User: Which surface does this minibinder cover on its target, a DUF600 family protein from an Anaerolineae bacterium?

Target: MMSERGFFDLTDTPTEEIYQVIGQFIAGAIPEAWLSATAYAEIEEEDHGLTFGVYVPAVAPDSIRDFAAGAELYLAFDELRRRLRKPGQVPWVKAQFTVQRDGRFDLEFTYPEDA

Starting binder: MYRVRARVSDDEVVEAEYDEDGVRYYSSDDAYGVRIMPLGGDDDDPDEYLVVFELFDGRQRNVRVPAENVEIEEIQ

Modelled complex:
């Protein structure tokens, strides 16, 4: 009953396809027509992080509503974090992925401030 | 109906009970729901689980745990 296939194992997924996966999960999580949506991840430890999301609904373009940024988004952000980290680089601690209705997206990372 | 016990850290254990309508009981004070998702391995023998806390503030807290930290028991 609790079993699912390991579809969320992105280890072998090309980076460009991971971006598409993130966009698809965002779109699937929003129950109405929307103009733009942003998923956020805050990952400061290796084995856990926080995810959340907001969107601009088409029926109320001056408002912002929440969507549930599910486990799949966490797993996708976490894979990007591990994969894109260069040797000696401090990993980012926050990410935001903004997608427009037409499919364009923007990905921004926030790194820890200097110590 | 299922009972799940997950040790998410040395000093944090989460218990939840599920039926076909969703979570019936859980032991966290700051979450309104807990979901557990198998990762890796076979459908019946996953390598890890992702424990997902649905927080009252609208965020989700996601914790990877090794499969040996999770017990799943069918109950009547």

Model: It covers an exposed strand, target His48 to Phe52, and a neighbouring helix bearing Ala71, Tyr74, Leu75 and Asp78. The binder's sixth strand pairs with that strand through backbone hydrogen bonds, while its Leu39 and Leu50 rest against the helix. Every structure and outcome here is a computed prediction, with no assay behind it.

User: What happens with Ile36Lys + Asp43Glu + Leu50Gln + Arg64Phe?

Model: Binder Leu50 packs against target Ala71, Tyr74 and Leu75. Binder Arg64 pairs with the backbone of target Asp47 and forms a salt bridge to Asp78, though it lies near the like-charged Arg82. Binder Asp43 grazes target Ser3 and Arg5, and Ile36 has no steady contact.

The result is a large predicted loss, with no reliable placement of the binder. Putting a polar group on a hydrophobic patch and removing a salt bridge are both plausible causes.

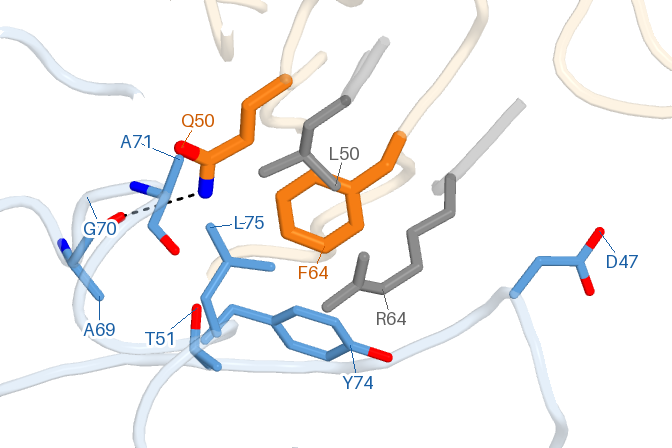
Binder Arg64Phe and Leu50Gln near target Asp47, Ala71, Tyr74 and Leu75, with old side chains gray, new ones orange and target residues blue. Here and below, any dashes link polar atoms that lie close in one sampled model; the discussion ignores those that don't recur across predictions.

User: And Asp43Tyr + Leu50Lys + Leu55Val + Gln60Ser?

Model: Besides binder positions 43 and 50, this changes Leu55, which brushes the target's Leu50, and Gln60, whose backbone pairs with target Thr51. The predicted loss is large, and no dependable complex emerges. Lysine's charge probably suits the hydrophobic helix face poorly, although the other edits could contribute.

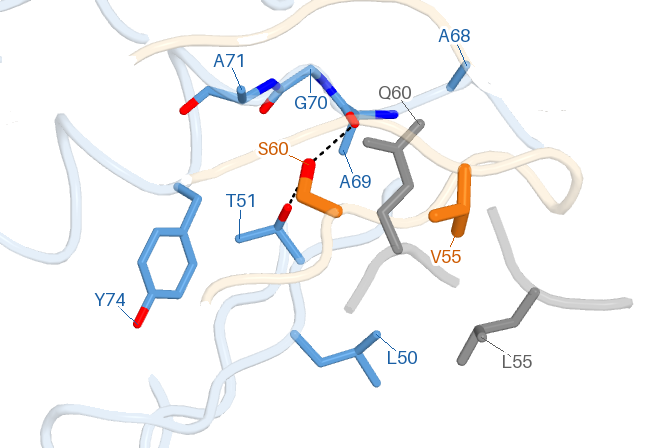
Binder Gln60Ser and Leu55Val near target Leu50, Thr51 and Ala69.

User: What about Tyr18Val + Asn62His?

Model: Binder Tyr18, in the second strand, has no steady contact. Binder Asn62, in the pairing strand, hydrogen-bonds to target Gly49 and Thr51 and lies against Tyr74. This design brings a predicted gain and becomes the current lead.

His62 keeps the backbone pairing and the Thr51 bond, and packs against target Leu50, Thr51, Gly70 and Tyr74. Binder Arg64 also settles against target Asp47. A small polar ring may fill the space between strand and helix better, but Val18, despite making no steady contact here, could share the credit.

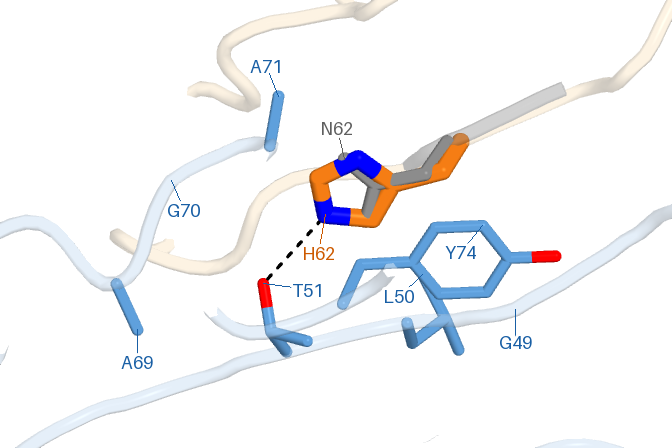
Binder Asn62His among target Gly49, Leu50, Thr51, Gly70 and Tyr74.

User: How does Leu39Val + Val52Trp compare?

Model: Binder Leu39, in the fourth strand, rests on target Leu75, and binder Val52, in the fifth, only skims Ala71. The pair gives a predicted loss. Trp52 packs against target Ala71, but the shorter Val39 no longer reaches Leu75. Either that lost contact or tryptophan's bulk could be responsible.

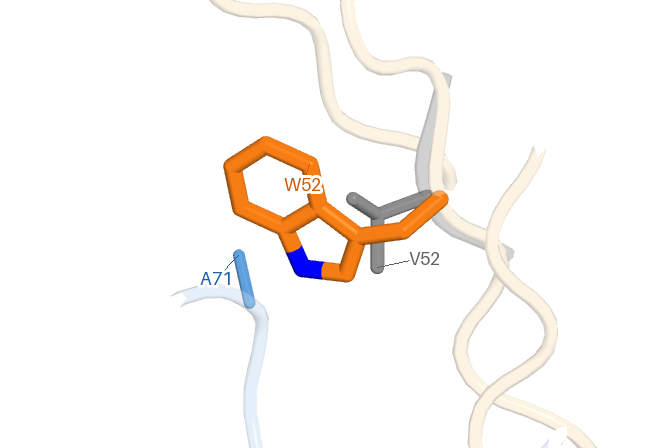
Binder Val52Trp beside target Ala71.

User: And Leu39Glu + Asp57Val?

Model: Binder Leu39 has its contact with target Leu75, while Asp57, in a binder loop, grazes target Phe52. A large loss is predicted. Glu39 only brushes target Phe8 and Leu75, and Val57 brushes Asp66. Binder His62 adds target Ala71, but binder Arg61 leaves target Leu50. A carboxylate is probably a poor substitute for leucine beside hydrophobic residues.

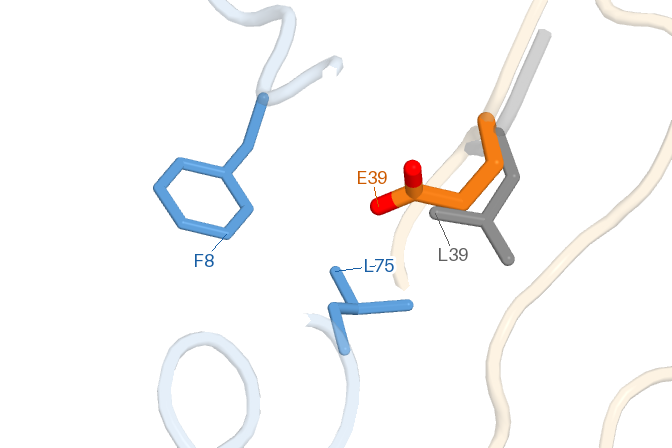
Binder Leu39Glu near target Phe8 and Leu75.

User: What does Arg61Lys + His62Tyr do?

Model: Binder Arg61 lies against target Leu50, and His62 sits between target Thr51 and Tyr74. The design suffers a large predicted loss.

Tyr62 keeps histidine's bonds, packs additionally on target Gly49 and Ala71, and hydrogen-bonds to the Gly70 backbone. Binder Gln60 gains a bond to the target Ala69 backbone. However, Lys61 makes only glancing contact, and binder Leu50 loses target Ala71. The larger ring may disturb the surrounding fit despite its extra contacts.

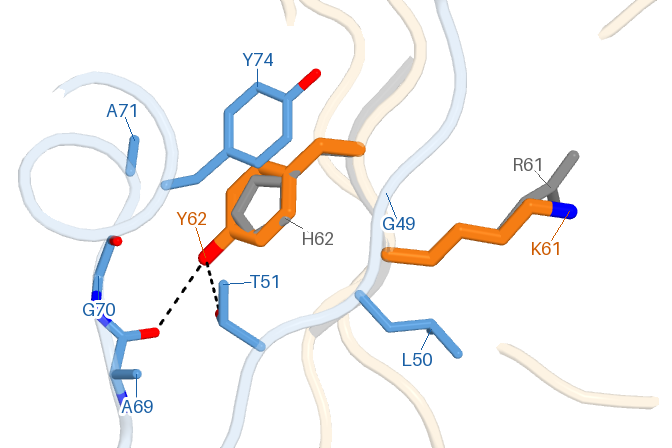
Binder His62Tyr and Arg61Lys near target Gly49, Leu50, Thr51, Gly70 and Tyr74.

User: How about Arg59Tyr + His62Val?

Model: Binder Arg59 packs against target Phe52, and His62 supplies a side-chain bond to Thr51. Here too the predicted loss is large. Tyr59 covers target Leu50 and Phe52, but Val62 keeps only the backbone pairing and the Tyr74 contact. Binder Arg61 loses target Leu50, and binder Asp57 approaches the like-charged target Asp66. Valine's short reach and inability to bond through its side chain may matter most.

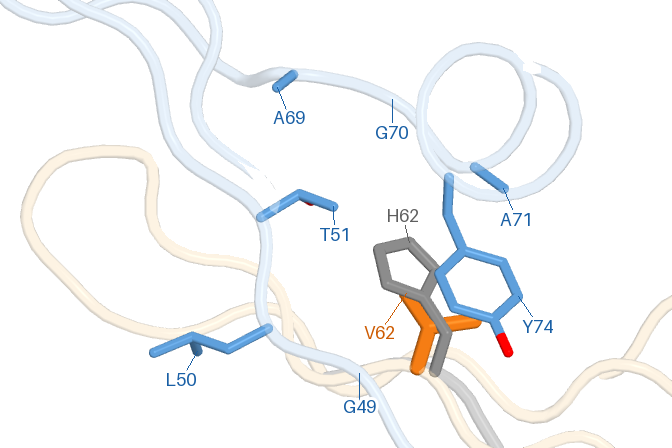
Binder His62Val near target Gly49, Thr51 and Tyr74.

User: And His62Phe alone?

Model: Binder His62 both bonds to target Thr51 and packs against Gly70 and Tyr74. Replacing it causes a large predicted loss, leaving the binder's position uncertain. This single edit shows that a ring is not enough. Since tyrosine also fares badly, albeit with a second edit, the site seems to favor a side chain that is both compact and polar.

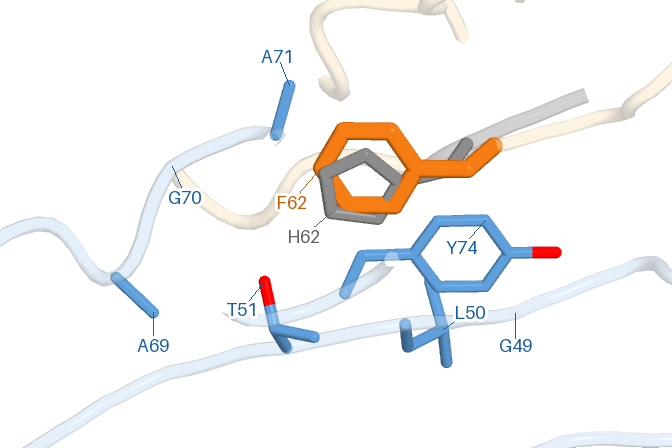
Binder His62Phe near target Thr51, Gly70 and Tyr74.

User: What happens with Val52Ser?

Model: Binder Val52 makes only light contact with target Ala71. Serine yields a predicted gain, so this is now the current lead. Ser52 still just grazes Ala71, but binder Arg35 forms a salt bridge with target Glu72, and binder Met37 packs against that same glutamate. The smaller side chain may let the binder's sheet settle closer to the helix.

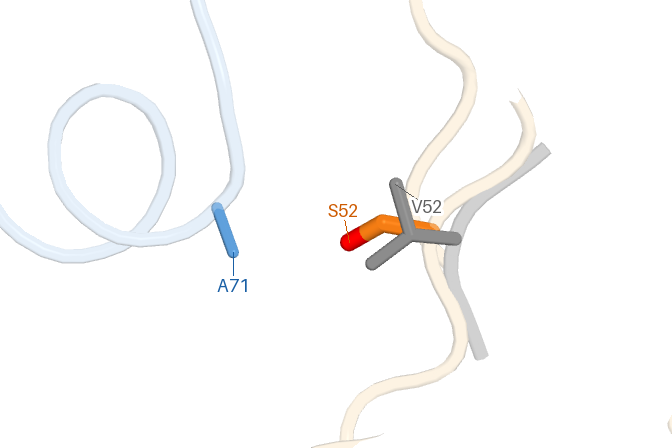
Binder Val52Ser beside target Ala71.

User: And Arg35Tyr + Gly40Arg + Asp42Pro + Ser52Tyr?

Model: Binder Arg35 holds the bridge to target Glu72, and Ser52 skims Ala71. In a binder loop, Gly40 brushes target Phe7 and Asp42 has no steady contact. The combination is a predicted loss.

Tyr52 packs against target Ala71, while Arg40 and Pro42 graze Phe7. Tyr35 makes no steady contact, and binder Met37 also leaves target Glu72. Losing both contacts with that glutamate is a likely cost.

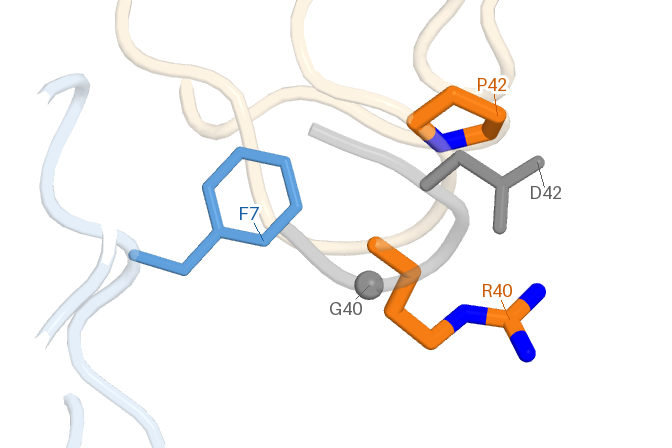
Binder Gly40Arg and Asp42Pro near target Phe7.

User: What about Arg24Ala + Gly33Ala + Asp43Pro + Glu54Arg?

Model: Binder Arg24, Gly33 and Glu54 are strand residues without steady target contacts, and the loop residue Asp43 brushes target Phe7. The predictions show a gain, and all four edits carry forward into the current lead.

Pro43 packs against target Phe7, Arg54 grazes Ala68, and neither alanine makes steady contact. Proline offers the aromatic ring a nonpolar surface and may stiffen the loop, but its share of the gain is not isolated.

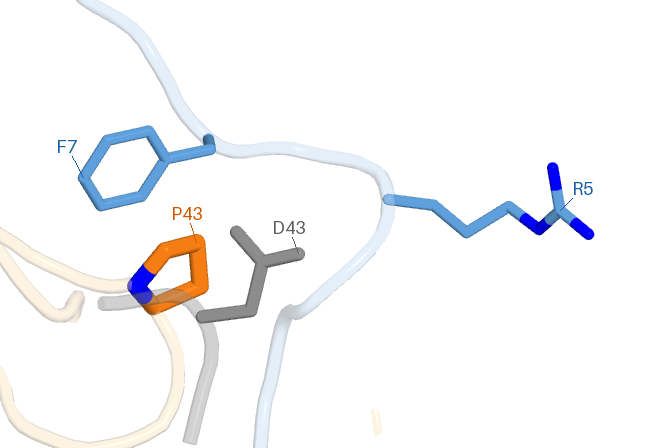
Binder Asp43Pro near target Arg5 and Phe7.

User: How does Ser52Tyr fare by itself?

Model: Binder Ser52 sits lightly beside target Ala71. Tyrosine produces a large predicted loss. It packs against Ala71, but binder Met37 loses target Glu72, and binder Tyr2 loses the contacts it has in the current lead with target Met1 and Met2. Bulk here probably props the surfaces apart, which fits the results with serine and tryptophan.

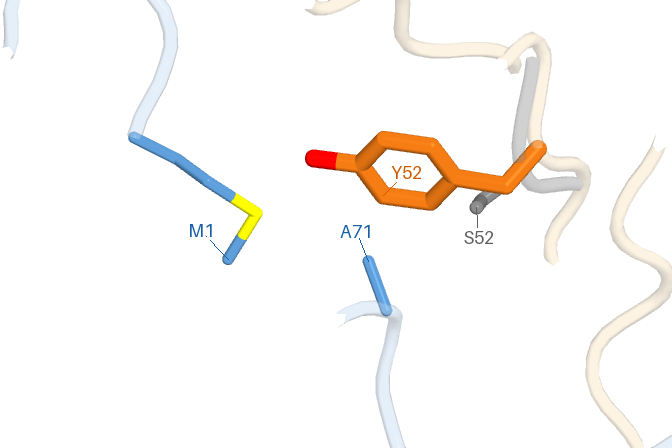
Binder Ser52Tyr with target Met1 and Ala71.

User: And Pro38Ala + Tyr49Arg + Leu50Arg + Arg54Glu?

Model: Binder Tyr49 packs against target Met1, and binder Leu50 against Ala71, Tyr74 and Leu75. Binder Pro38 and Arg54 graze target Phe7 and Ala68, respectively. The predicted loss is large, with no trustworthy binding arrangement. Glutamine, lysine and arginine at binder position 50 all accompany this result, suggesting a need for hydrophobic packing, although each comes with other edits.

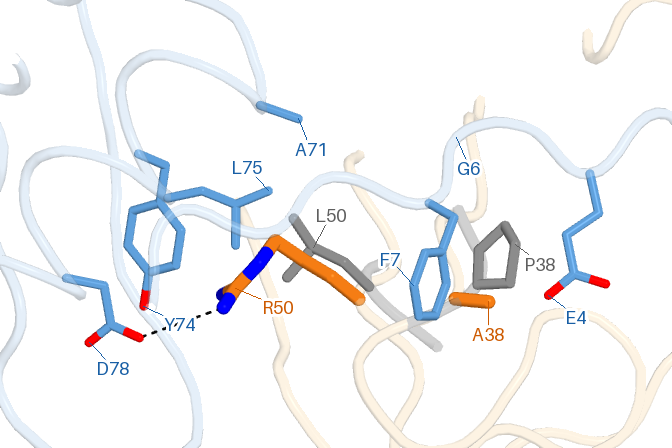
Binder Leu50Arg and Pro38Ala near target Phe7, Ala71, Tyr74 and Leu75.

User: What does Gln60Thr + Asn69Asp do?

Model: Binder Gln60 pairs with the backbone of target Thr51 and packs against Ala69. Binder Asn69, in a loop, has no steady contact. The prediction is about unchanged, so the current lead stays.

Thr60 preserves the pairing and hydrogen-bonds to the target Ala69 backbone, binder Arg54 packs against target Ala68, and Asp69 makes no steady contact. Backbone pairing may matter more at binder position 60 than the particular side chain.

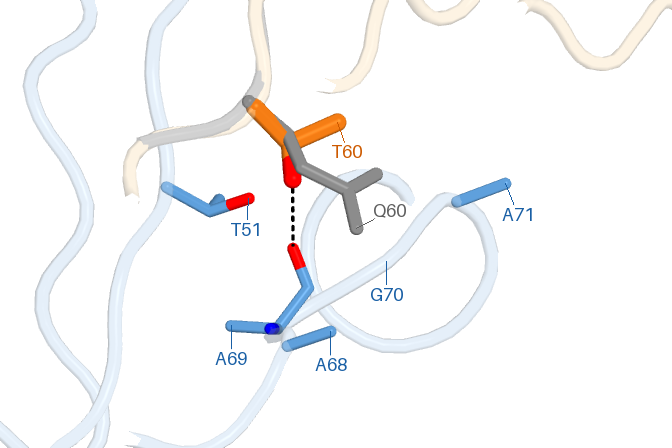
Binder Gln60Thr near target Thr51, Ala68 and Ala69.

User: And Val8Leu?

Model: Binder Val8, in the first strand, has no steady target contact. There is no clear predicted gain or loss, and the edit is not kept. Leucine also stays clear of the target, as might be expected for a conservative swap away from the interface.

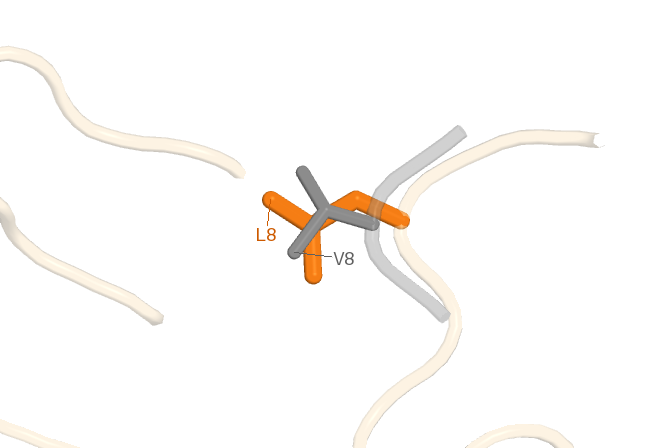
Binder Val8Leu, with no target residue close enough to draw.

User: What about Asp42Ser?

Model: Binder Asp42 sits in the loop without a steady partner. The design is predicted to be about level with the current lead, which stays. Ser42 brushes target Phe7, probably too lightly to matter.

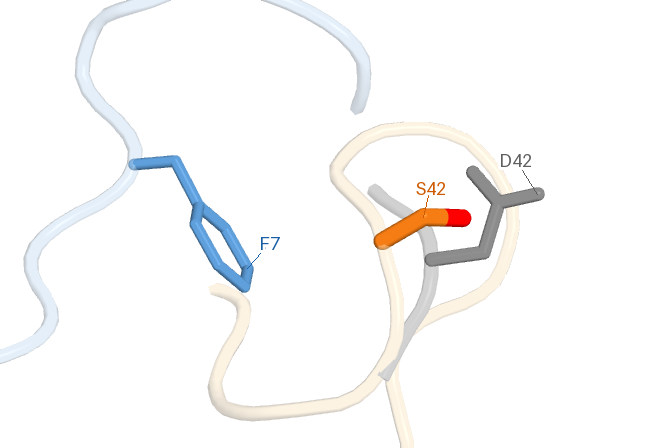
Binder Asp42Ser near target Phe7.

User: Which design is best overall?

Model: It is the one carrying Tyr18Val + Arg24Ala + Gly33Ala + Asp43Pro + Val52Ser + Glu54Arg + Asn62His, a large predicted gain over the start, with a confidently modelled interface.

Final binder: MYRVRARVSDDEVVEAEVDEDGVAYYSSDDAYAVRIMPLGGDPDDPDEYLVSFRLFDGRQRHVRVPAENVEIEEIQ

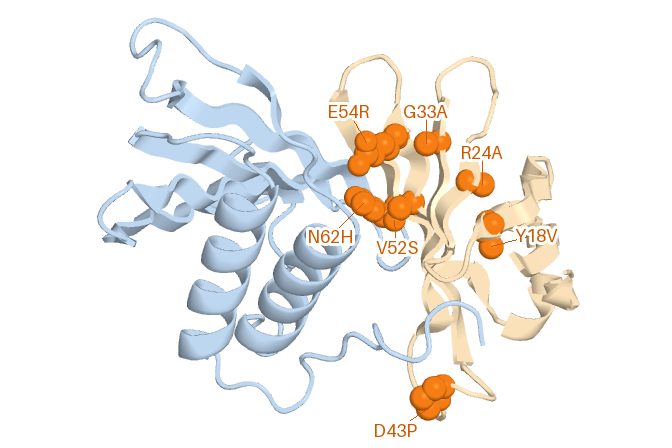
The final complex, with the target pale blue, the binder pale orange and side chains that differ from the start as orange spheres.

User: So what does this target want from a binder?

Model: The predictions favor backbone pairing of binder residues 60, 62 and 64 with target Thr51, Gly49 and Asp47. Binder position 62 does best with histidine, compact and polar enough to bond to target Thr51 while packing against Tyr74. Along the target helix, they favor hydrophobic leucines at binder positions 39 and 50, and a small residue such as serine at 52.

Binder Arg35 and Arg64 supply salt bridges to target Glu72 and Asp78. At the edges, binder Pro43 covers target Phe7, and binder Tyr2, Val18, Ile36, Tyr49 and Ile72 pack around target Met1 and Met2, though their separate contributions are unknown.

The clearest things to avoid in the binder are phenylalanine at 62 and a bulky aromatic at 52. Evidence from combined edits also argues against tyrosine or valine at 62, polar or charged residues at 50, and a shorter or acidic residue at 39.